# Minibinder design against a cupin domain-containing protein

The target was a cupin domain-containing protein with this sequence: MNKVEVNKSLAYNAPGHFDMRAIRLHGADNGCNAFSLGMSHFLPGGGTEYVEPPVELVYFILEGEMTIMDKNGEEITVLKKHESMHFAAGEGKQILNKQNYPATMLVIASPLPKQ

The starting minibinder was: MSAEEIAEKIKKEVQEYMNSLKPDEITHEIQVKIFEITNTIIRKNGYEPNGSPQWGKNEIKISVRDKKGNKLYIKIEFDPKGNVKLTYEFEKKQ

Here is the predicted structure of the unmutated complex.
């Protein structure tokens, strides 16, 4: 069993992500081999480009809101505090913080993303 | 504001934040706050992201652009005792 302290965690650099900071809490480097758990902080206007990740994902909102958009930039839904969303492997989306306050989101990915 | 004035404002506000904390280590929450201060100033002055931020243990590199295509590269360095250094490069579009 392994505990992680958020304040000692290092950010990782995420291409196609903007105005955000992401840290990895659990993954292969601490014995979590079936999935990874990350935490992302999105400033107002922060988000990602449109992507079709080859992994299954769950997003869970800790604070703020995140808008989920399709390949055309059209809104699919808004995830508010304590709401979550599942994405099958290969399902495409873009995400954006359209609010004027930050959002914090947990990210679960399975299988573990390749380096 | 000019690139120089933006850089000076960012350094001043980040330094003020760090002085109020008097930290003994650089944490995730400290880096988030530094980034929030920085991004607020950048966005208010008409800049938008020009790529992903690059995170180091004691530094943040940010690339932004204005509507005219001018680019501003900002490097913020900070040590565990709260000293802040900021360097920047402004690239005017021809």
């Amino acid at each position: 069993m392994n505990k992680v302290e958020v304040n000692k965690s290092l950010a990782y650099n995420a291409p196609g992500h903007f105005d955000m900071r992401a840290i990895r809490l659990h993954g292969a480097d601490n014995g979590c081999n079936a999935f990874s758990l990350g935490m992302s902080h999105f400033l107002p206007g922060g988000g990602t480009e449109y992507v079709e990740p080859p992994v299954e994902l769950v997003y869970f909102i800790l604070e703020g809101e995140m808008t989920i958009m399709d390949k055309n930039g059209e809104e699919i839904t808004v995830l508010k505090k304590h709401e979550s969303m599942h994405f099958a492997a290969g399902e495409g989306k873009q995400i954006l913080n359209k609010q004027n306050y930050p959002a914090t989101m947990l990210v679960i990915a399975s299988p573990l993303p390749k380096q | 504001m000019s690139a120089e004035e933006i850089a000076e404002k960012i350094k001043k506000e980040v330094q003020e934040y760090m002085n109020s904390l008097k930290p003994d280590e650089i944490t995730h929450e400290i880096q988030v706050k530094i980034f929030e201060i920085t991004n607020t100033i950048i966005r208010k002055n008409g800049y938008e992201p020009n790529g992903s931020p690059q995170w180091g243990k004691n530094e943040i590199k940010i690339s932004v652009r204005d509507k005219k295509g001018n680019k501003l590269y900002i490097k913020i360095e900070f040590d565990p005792k709260g000293n802040v250094k900021l360097t920047y490069e402004f690239e005017k579009k021809q």

All structures and binding outcomes here were predicted from computer models of the complex, and none was measured.

## Strand 1 and the start of helix 2

The first mutant carried Q54S in binder strand 1, where the glutamine had rested against target N13. Its predicted grip on the target stayed about as it was. Serine only grazed N13, which suggested that the fuller contact had contributed little. The starting design remained the template, the best design so far and the basis for the next swap.

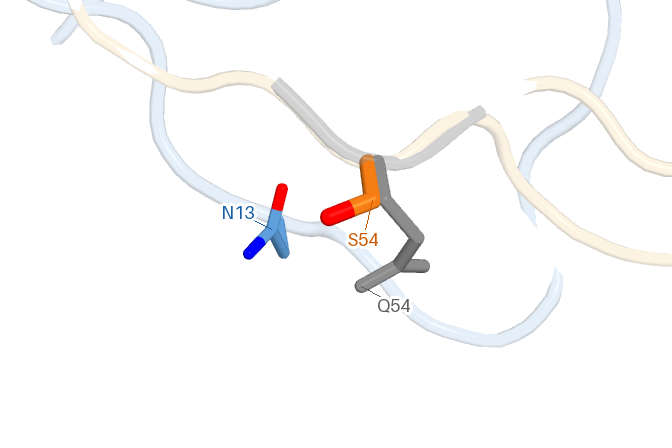
Q54S beside target N13, with the old side chain in gray, the new one in orange and the target in blue. Only one of the repeated predictions is pictured each time, with dashes for its possible hydrogen bonds; the discussion ignores those that don't recur across predictions.

E29T changed a glutamate early in binder helix 2 that had only brushed target N7. Taken on its own, the swap appeared to disfavor binding in the model, and it was dropped. The mutant could not be placed reliably on the target, and so faint an original contact did not explain the loss. Threonine's branched side chain may have suited the helix less well.

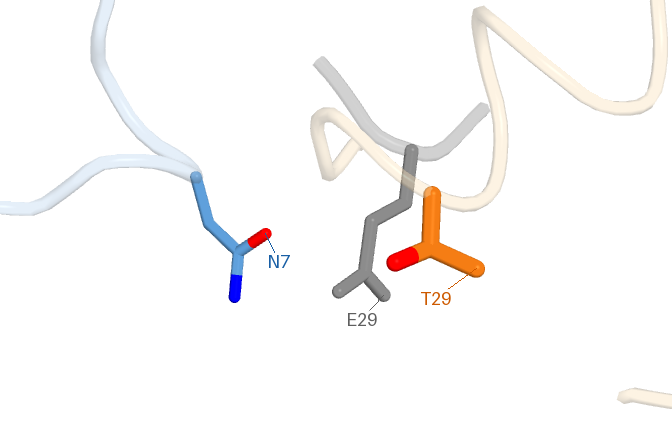
E29T on the binder, shown with target N7.

## Helix 2 and the surface around target D19, R21 and L43

F35V replaced a helix 2 phenylalanine that lay against target D19, M20 and L43. Predicted binding by this mutant trailed that of the template by a wide margin. No trustworthy bound arrangement emerged. Valine was probably too short to cover the surface that the ring had spanned.

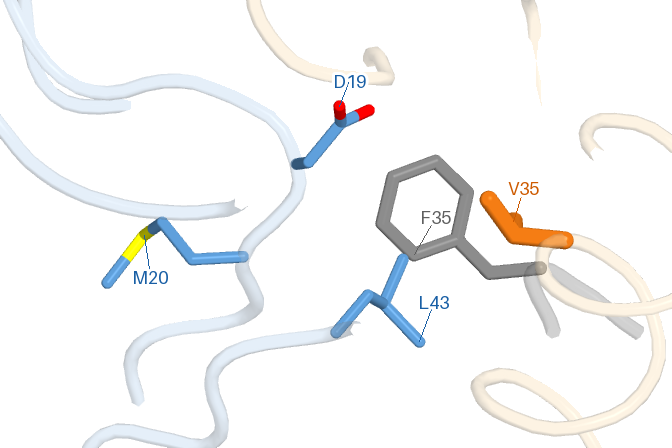
F35V with target D19, M20 and L43.

F35N put a polar amide in place of the same ring, opposite target D19, M20 and L43. Scoring it suggested much poorer binding, so F35 stayed. The binder's position was again uncertain. With both a small hydrophobic residue and a small polar one faring badly, size or shape seemed to matter more here than polarity.

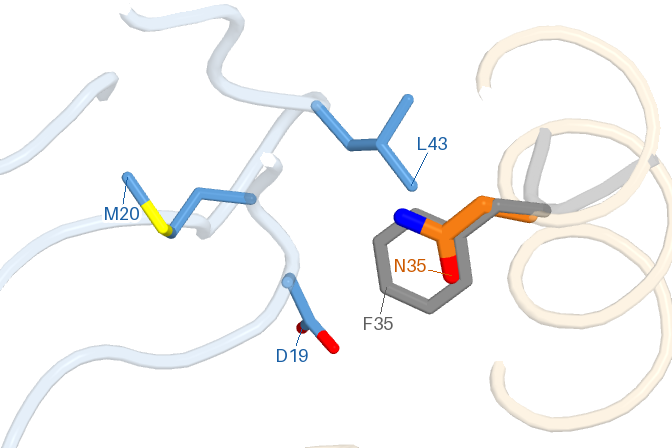
F35N with target D19, M20 and L43.

The binder was next altered by Q31W, at a helix 2 glutamine that lay along target R21 and hydrogen-bonded to it. Its modelled grip was greatly loosened, and the swap was discarded. There was no dependable complex to inspect. Tryptophan can stack on arginine, but here it may have been too bulky, and it could not replace glutamine as a hydrogen-bond acceptor.

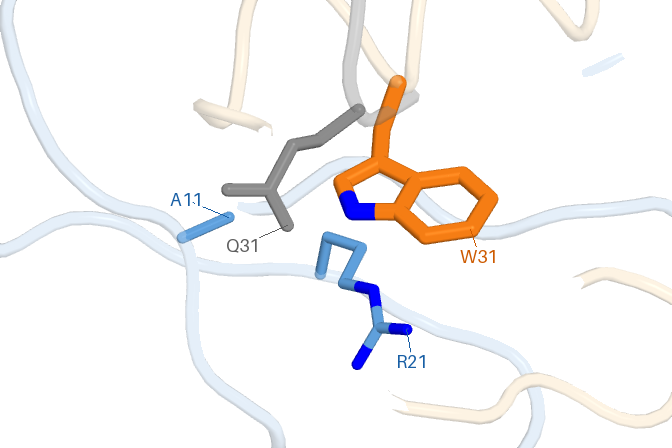
Q31W with target A11 and R21.

Farther along helix 2, N39H replaced an asparagine whose only partner was target L43. By itself, this swap appeared to favor binding in the prediction, and the mutant became the template. Histidine kept the L43 contact, reached target D19 and P44, and hydrogen-bonded to the P44 backbone. Elsewhere, binder H28 settled against target N7. The larger polar ring probably bridged a gap that asparagine had left open.

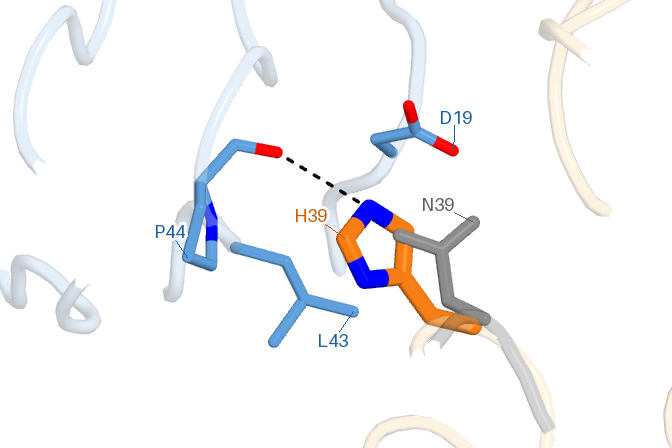
N39H with target D19, L43 and P44.

Q31H returned to the binder glutamine that touched and hydrogen-bonded to target R21. Computed binding by this mutant surpassed that of the template, and H31 was carried forward alongside H39. Histidine made the same kinds of contact with R21, while binder H28 lost its recent packing against target N7, so the contacts alone did not account for the gain. A compact ring may have fitted the arginine better while still accepting a hydrogen bond, which tryptophan could not offer.

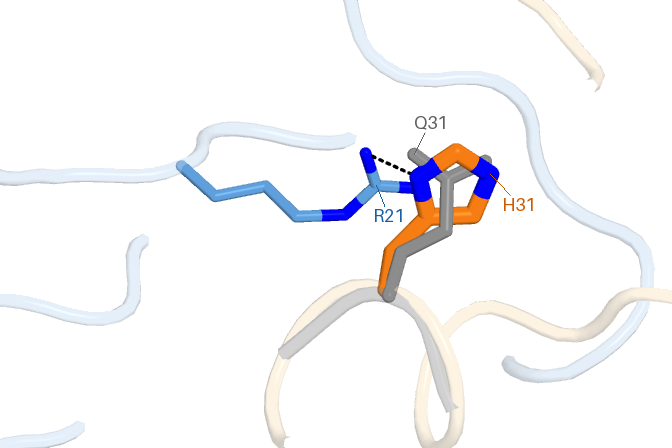
Q31H beside target R21.

F35R introduced a long, positively charged side chain where the binder's phenylalanine met target D19, M20 and L43. Scoring pointed to far poorer binding, and the template was kept. The model found no convincing placement for the mutant. Any attraction to D19 may have been outweighed by loss of the ring or by repulsion from nearby target R21.

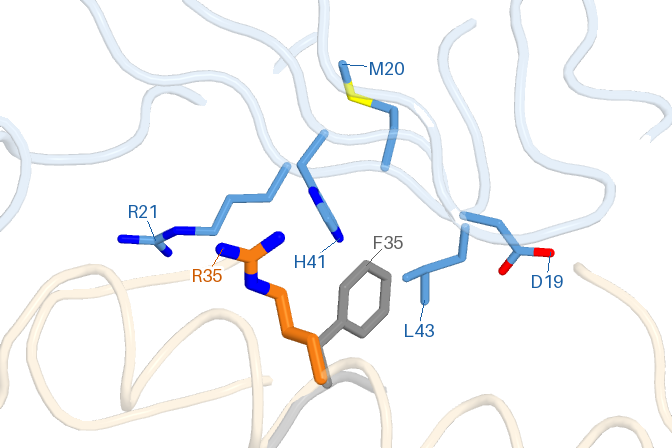
F35R laid onto the earlier design's pose, with target D19, M20, R21, H41 and L43.

With F35H, the ring facing target D19, M20 and L43 was exchanged for a smaller, more polar one. The binder's predicted grip was thereby tightened, and H35 joined H31 and H39 in the template. Histidine retained the same partners, although binder E36 lost its hydrogen bond to target H41. Set beside valine, asparagine and arginine, the result implied a preference for a flat aromatic ring. Histidine's advantage over phenylalanine was not evident from the contacts, but its polarity may have suited the neighboring D19.

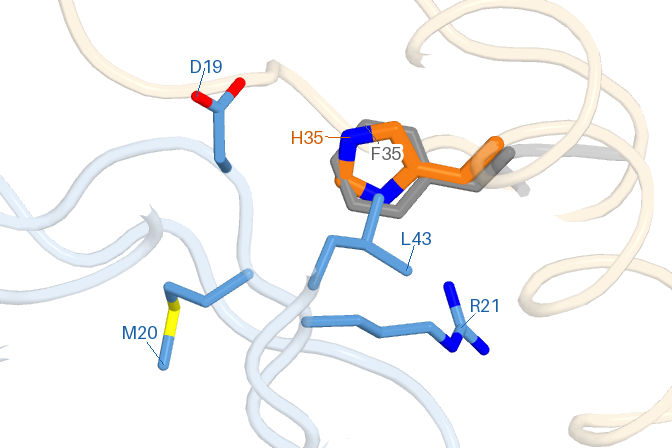
F35H with target D19, M20, R21 and L43.

## The edge near target V6 and N7

H28F changed a histidine near the start of binder helix 2 that nestled against target V6, N7, R21 and I23. It also hydrogen-bonded to R21 and, backbone to backbone, to N7. In isolation, the swap appeared to disfavor modelled binding strongly, and it was not kept. No reliable pose was obtained. Phenylalanine lacks the ring nitrogens needed for hydrogen bonding and is somewhat larger, and either difference could have upset the fit.

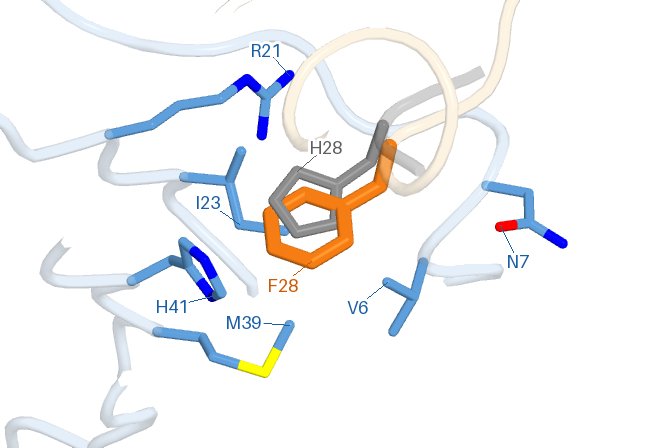
H28F with target V6, N7, R21, I23, M39 and H41.

I26L lay in the binder loop before helix 2, where isoleucine made only glancing contact with target N7. Predicted binding by the mutant resembled that of the template, which stayed unchanged. Leucine was just as peripheral, which probably explained the tolerance. The hydrogen bond from binder H31 to target R21 and the packing of binder Q54 against target N13 both disappeared without evident cost, a caution against reading much into any one modelled contact.

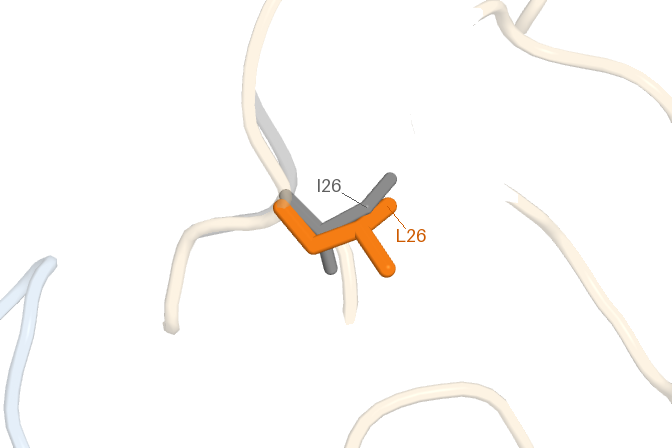
I26L, with no target residue near enough to be drawn.

## From late helix 2 to strand 1

H39N restored the original asparagine at the binder position that touched target D19, L43 and P44 and hydrogen-bonded to the P44 backbone. Scoring the reversal suggested much poorer binding, so H39 was retained. Asparagine reached only L43, and a new hydrogen bond from binder R43 to the backbone of target G45 did not compensate. This supported the idea that histidine's reach mattered, now in a binder that also carried H31 and H35.

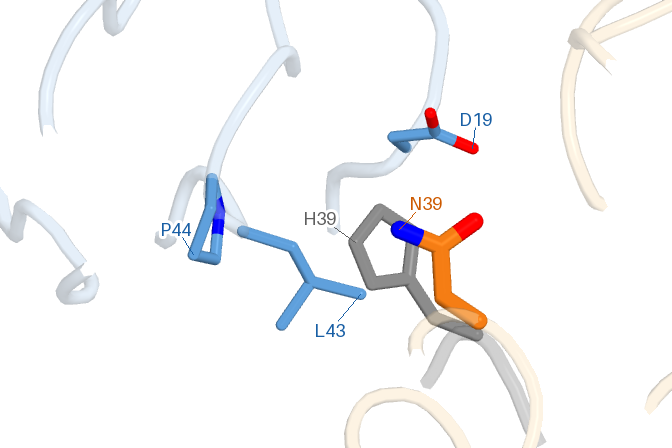
H39N with target D19, L43 and P44.

The binder was then altered by P49W, at a loop proline that sat against target F18 and D19 in the template. Its expected grip was loosened, and proline stayed. Tryptophan still touched F18 and reached target E49, but it gave up D19, and binder H39 no longer packed against target P44. The large ring, or the loss of proline's rigidity, may have shifted this end of the interface.

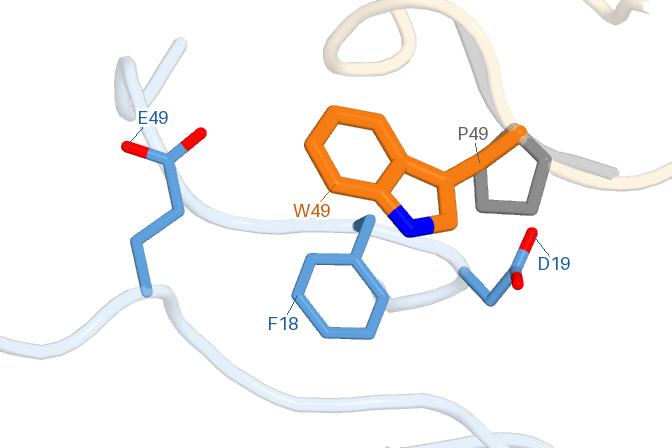
Binder swap P49W with target F18, D19 and E49.

W55L replaced a strand 1 tryptophan that leaned on target A11 and R21 and hydrogen-bonded through its backbone to target N13. Taken alone, the swap appeared to weigh heavily against predicted binding, and it was set aside. Leucine still met A11 and R21, but the N13 bond was gone. Binder H28 also lost its packing and hydrogen bond with R21, and binder H35 parted from target D19. New contacts from binder V32 to target R21 and from binder K57 to target L10 did not make up for this. The broad indole probably helped to seat the strand and to hold R21 against helix 2.

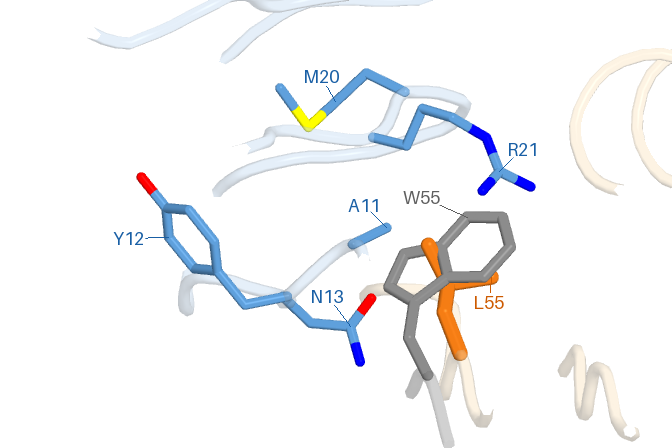
W55L with target A11, Y12, N13, M20 and R21.

## The start of helix 2 and target N7

E29F replaced the binder glutamate that, in the current template, lay against target N7 and hydrogen-bonded to it through its own backbone. Computed binding by this mutant fell far behind that of the template, so E29 stayed. The bound geometry was too uncertain to interpret. Since threonine had also done worse, glutamate's charge or its suitability for the first turn of a helix may have mattered.

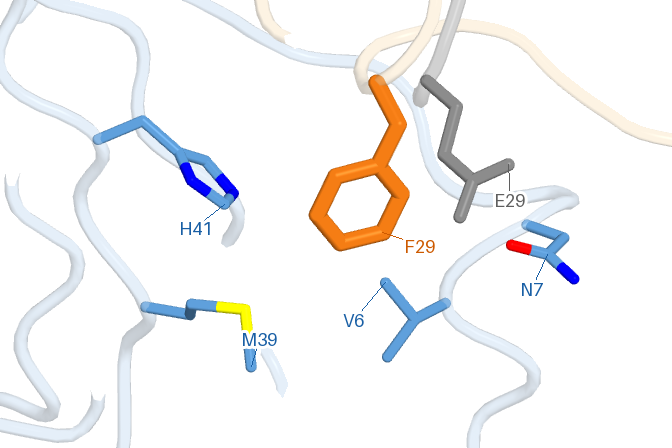
E29F with target V6, N7, M39 and H41.

H28T shortened the binder histidine that spanned target V6, N7, R21 and I23 and hydrogen-bonded to R21 and the N7 backbone. Scoring suggested far poorer binding, and the template stood. Threonine kept V6 and N7, including the backbone bond, and added hydrogen bonds to the backbones of target V6 and S9. Binder H39 also gained a hydrogen bond to target D19, and binder K57 met target L10. However, threonine did not reach R21 or I23. Together with H28F, this implied that the site needed both the reach of a ring and the ability to hydrogen-bond.

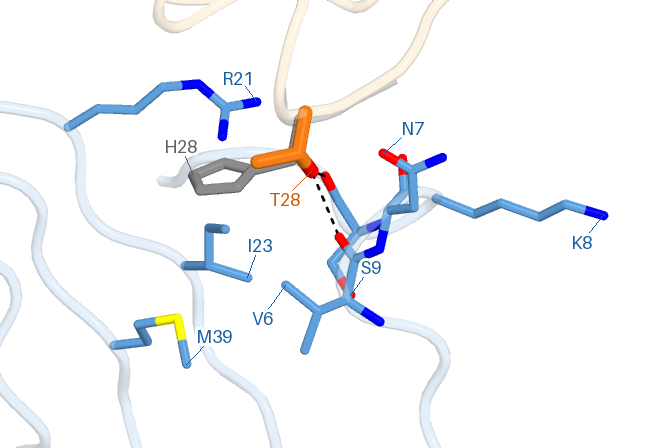
H28T with target V6, N7, K8, S9, R21, I23 and M39.

## The interface as a whole

The best design combined Q31H, F35H and N39H and was predicted to bind far better than the starting one, with a confidently modelled interface.

Its sequence was: MSAEEIAEKIKKEVQEYMNSLKPDEITHEIHVKIHEITHTIIRKNGYEPNGSPQWGKNEIKISVRDKKGNKLYIKIEFDPKGNVKLTYEFEKKQ

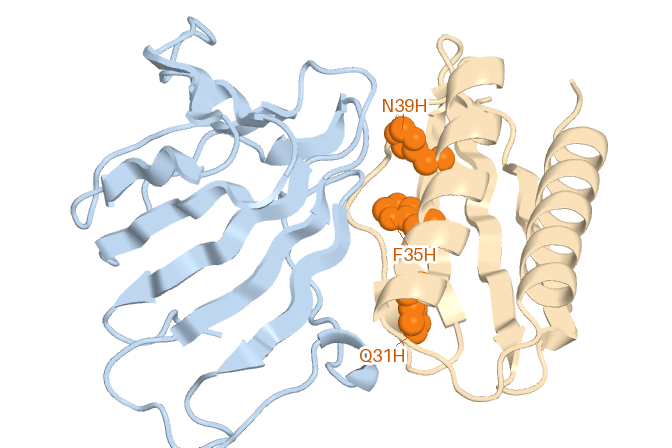
The whole final complex, with the target in pale blue, the binder in pale orange and the side chains that differ from the start as orange spheres.

The predictions favored a row of histidines along one face of binder helix 2. H28 linked target V6 and N7 to R21 and I23, and H31 gave R21 another compact hydrogen-bonding partner. Position 35 needed an aromatic ring over target D19, M20 and L43, with histidine preferred to phenylalanine, and H39 extended the interface to the backbone of target P44. Around that row, the models favored the binder's broad W55 against target A11 and R21, its compact P49 beside target F18, and glutamate at position 29. Binder positions 26 and 54 each tolerated the one swap tried.

The changes to avoid, on these predictions, were shorter side chains at binder positions 28, 39 and 55, non-aromatic ones at 35, threonine at 29, and bulky hydrophobic rings at 28, 29, 31 and 49. Along the helix, the modelled target was best served by small polar rings that could both cover its surface and hydrogen-bond to it.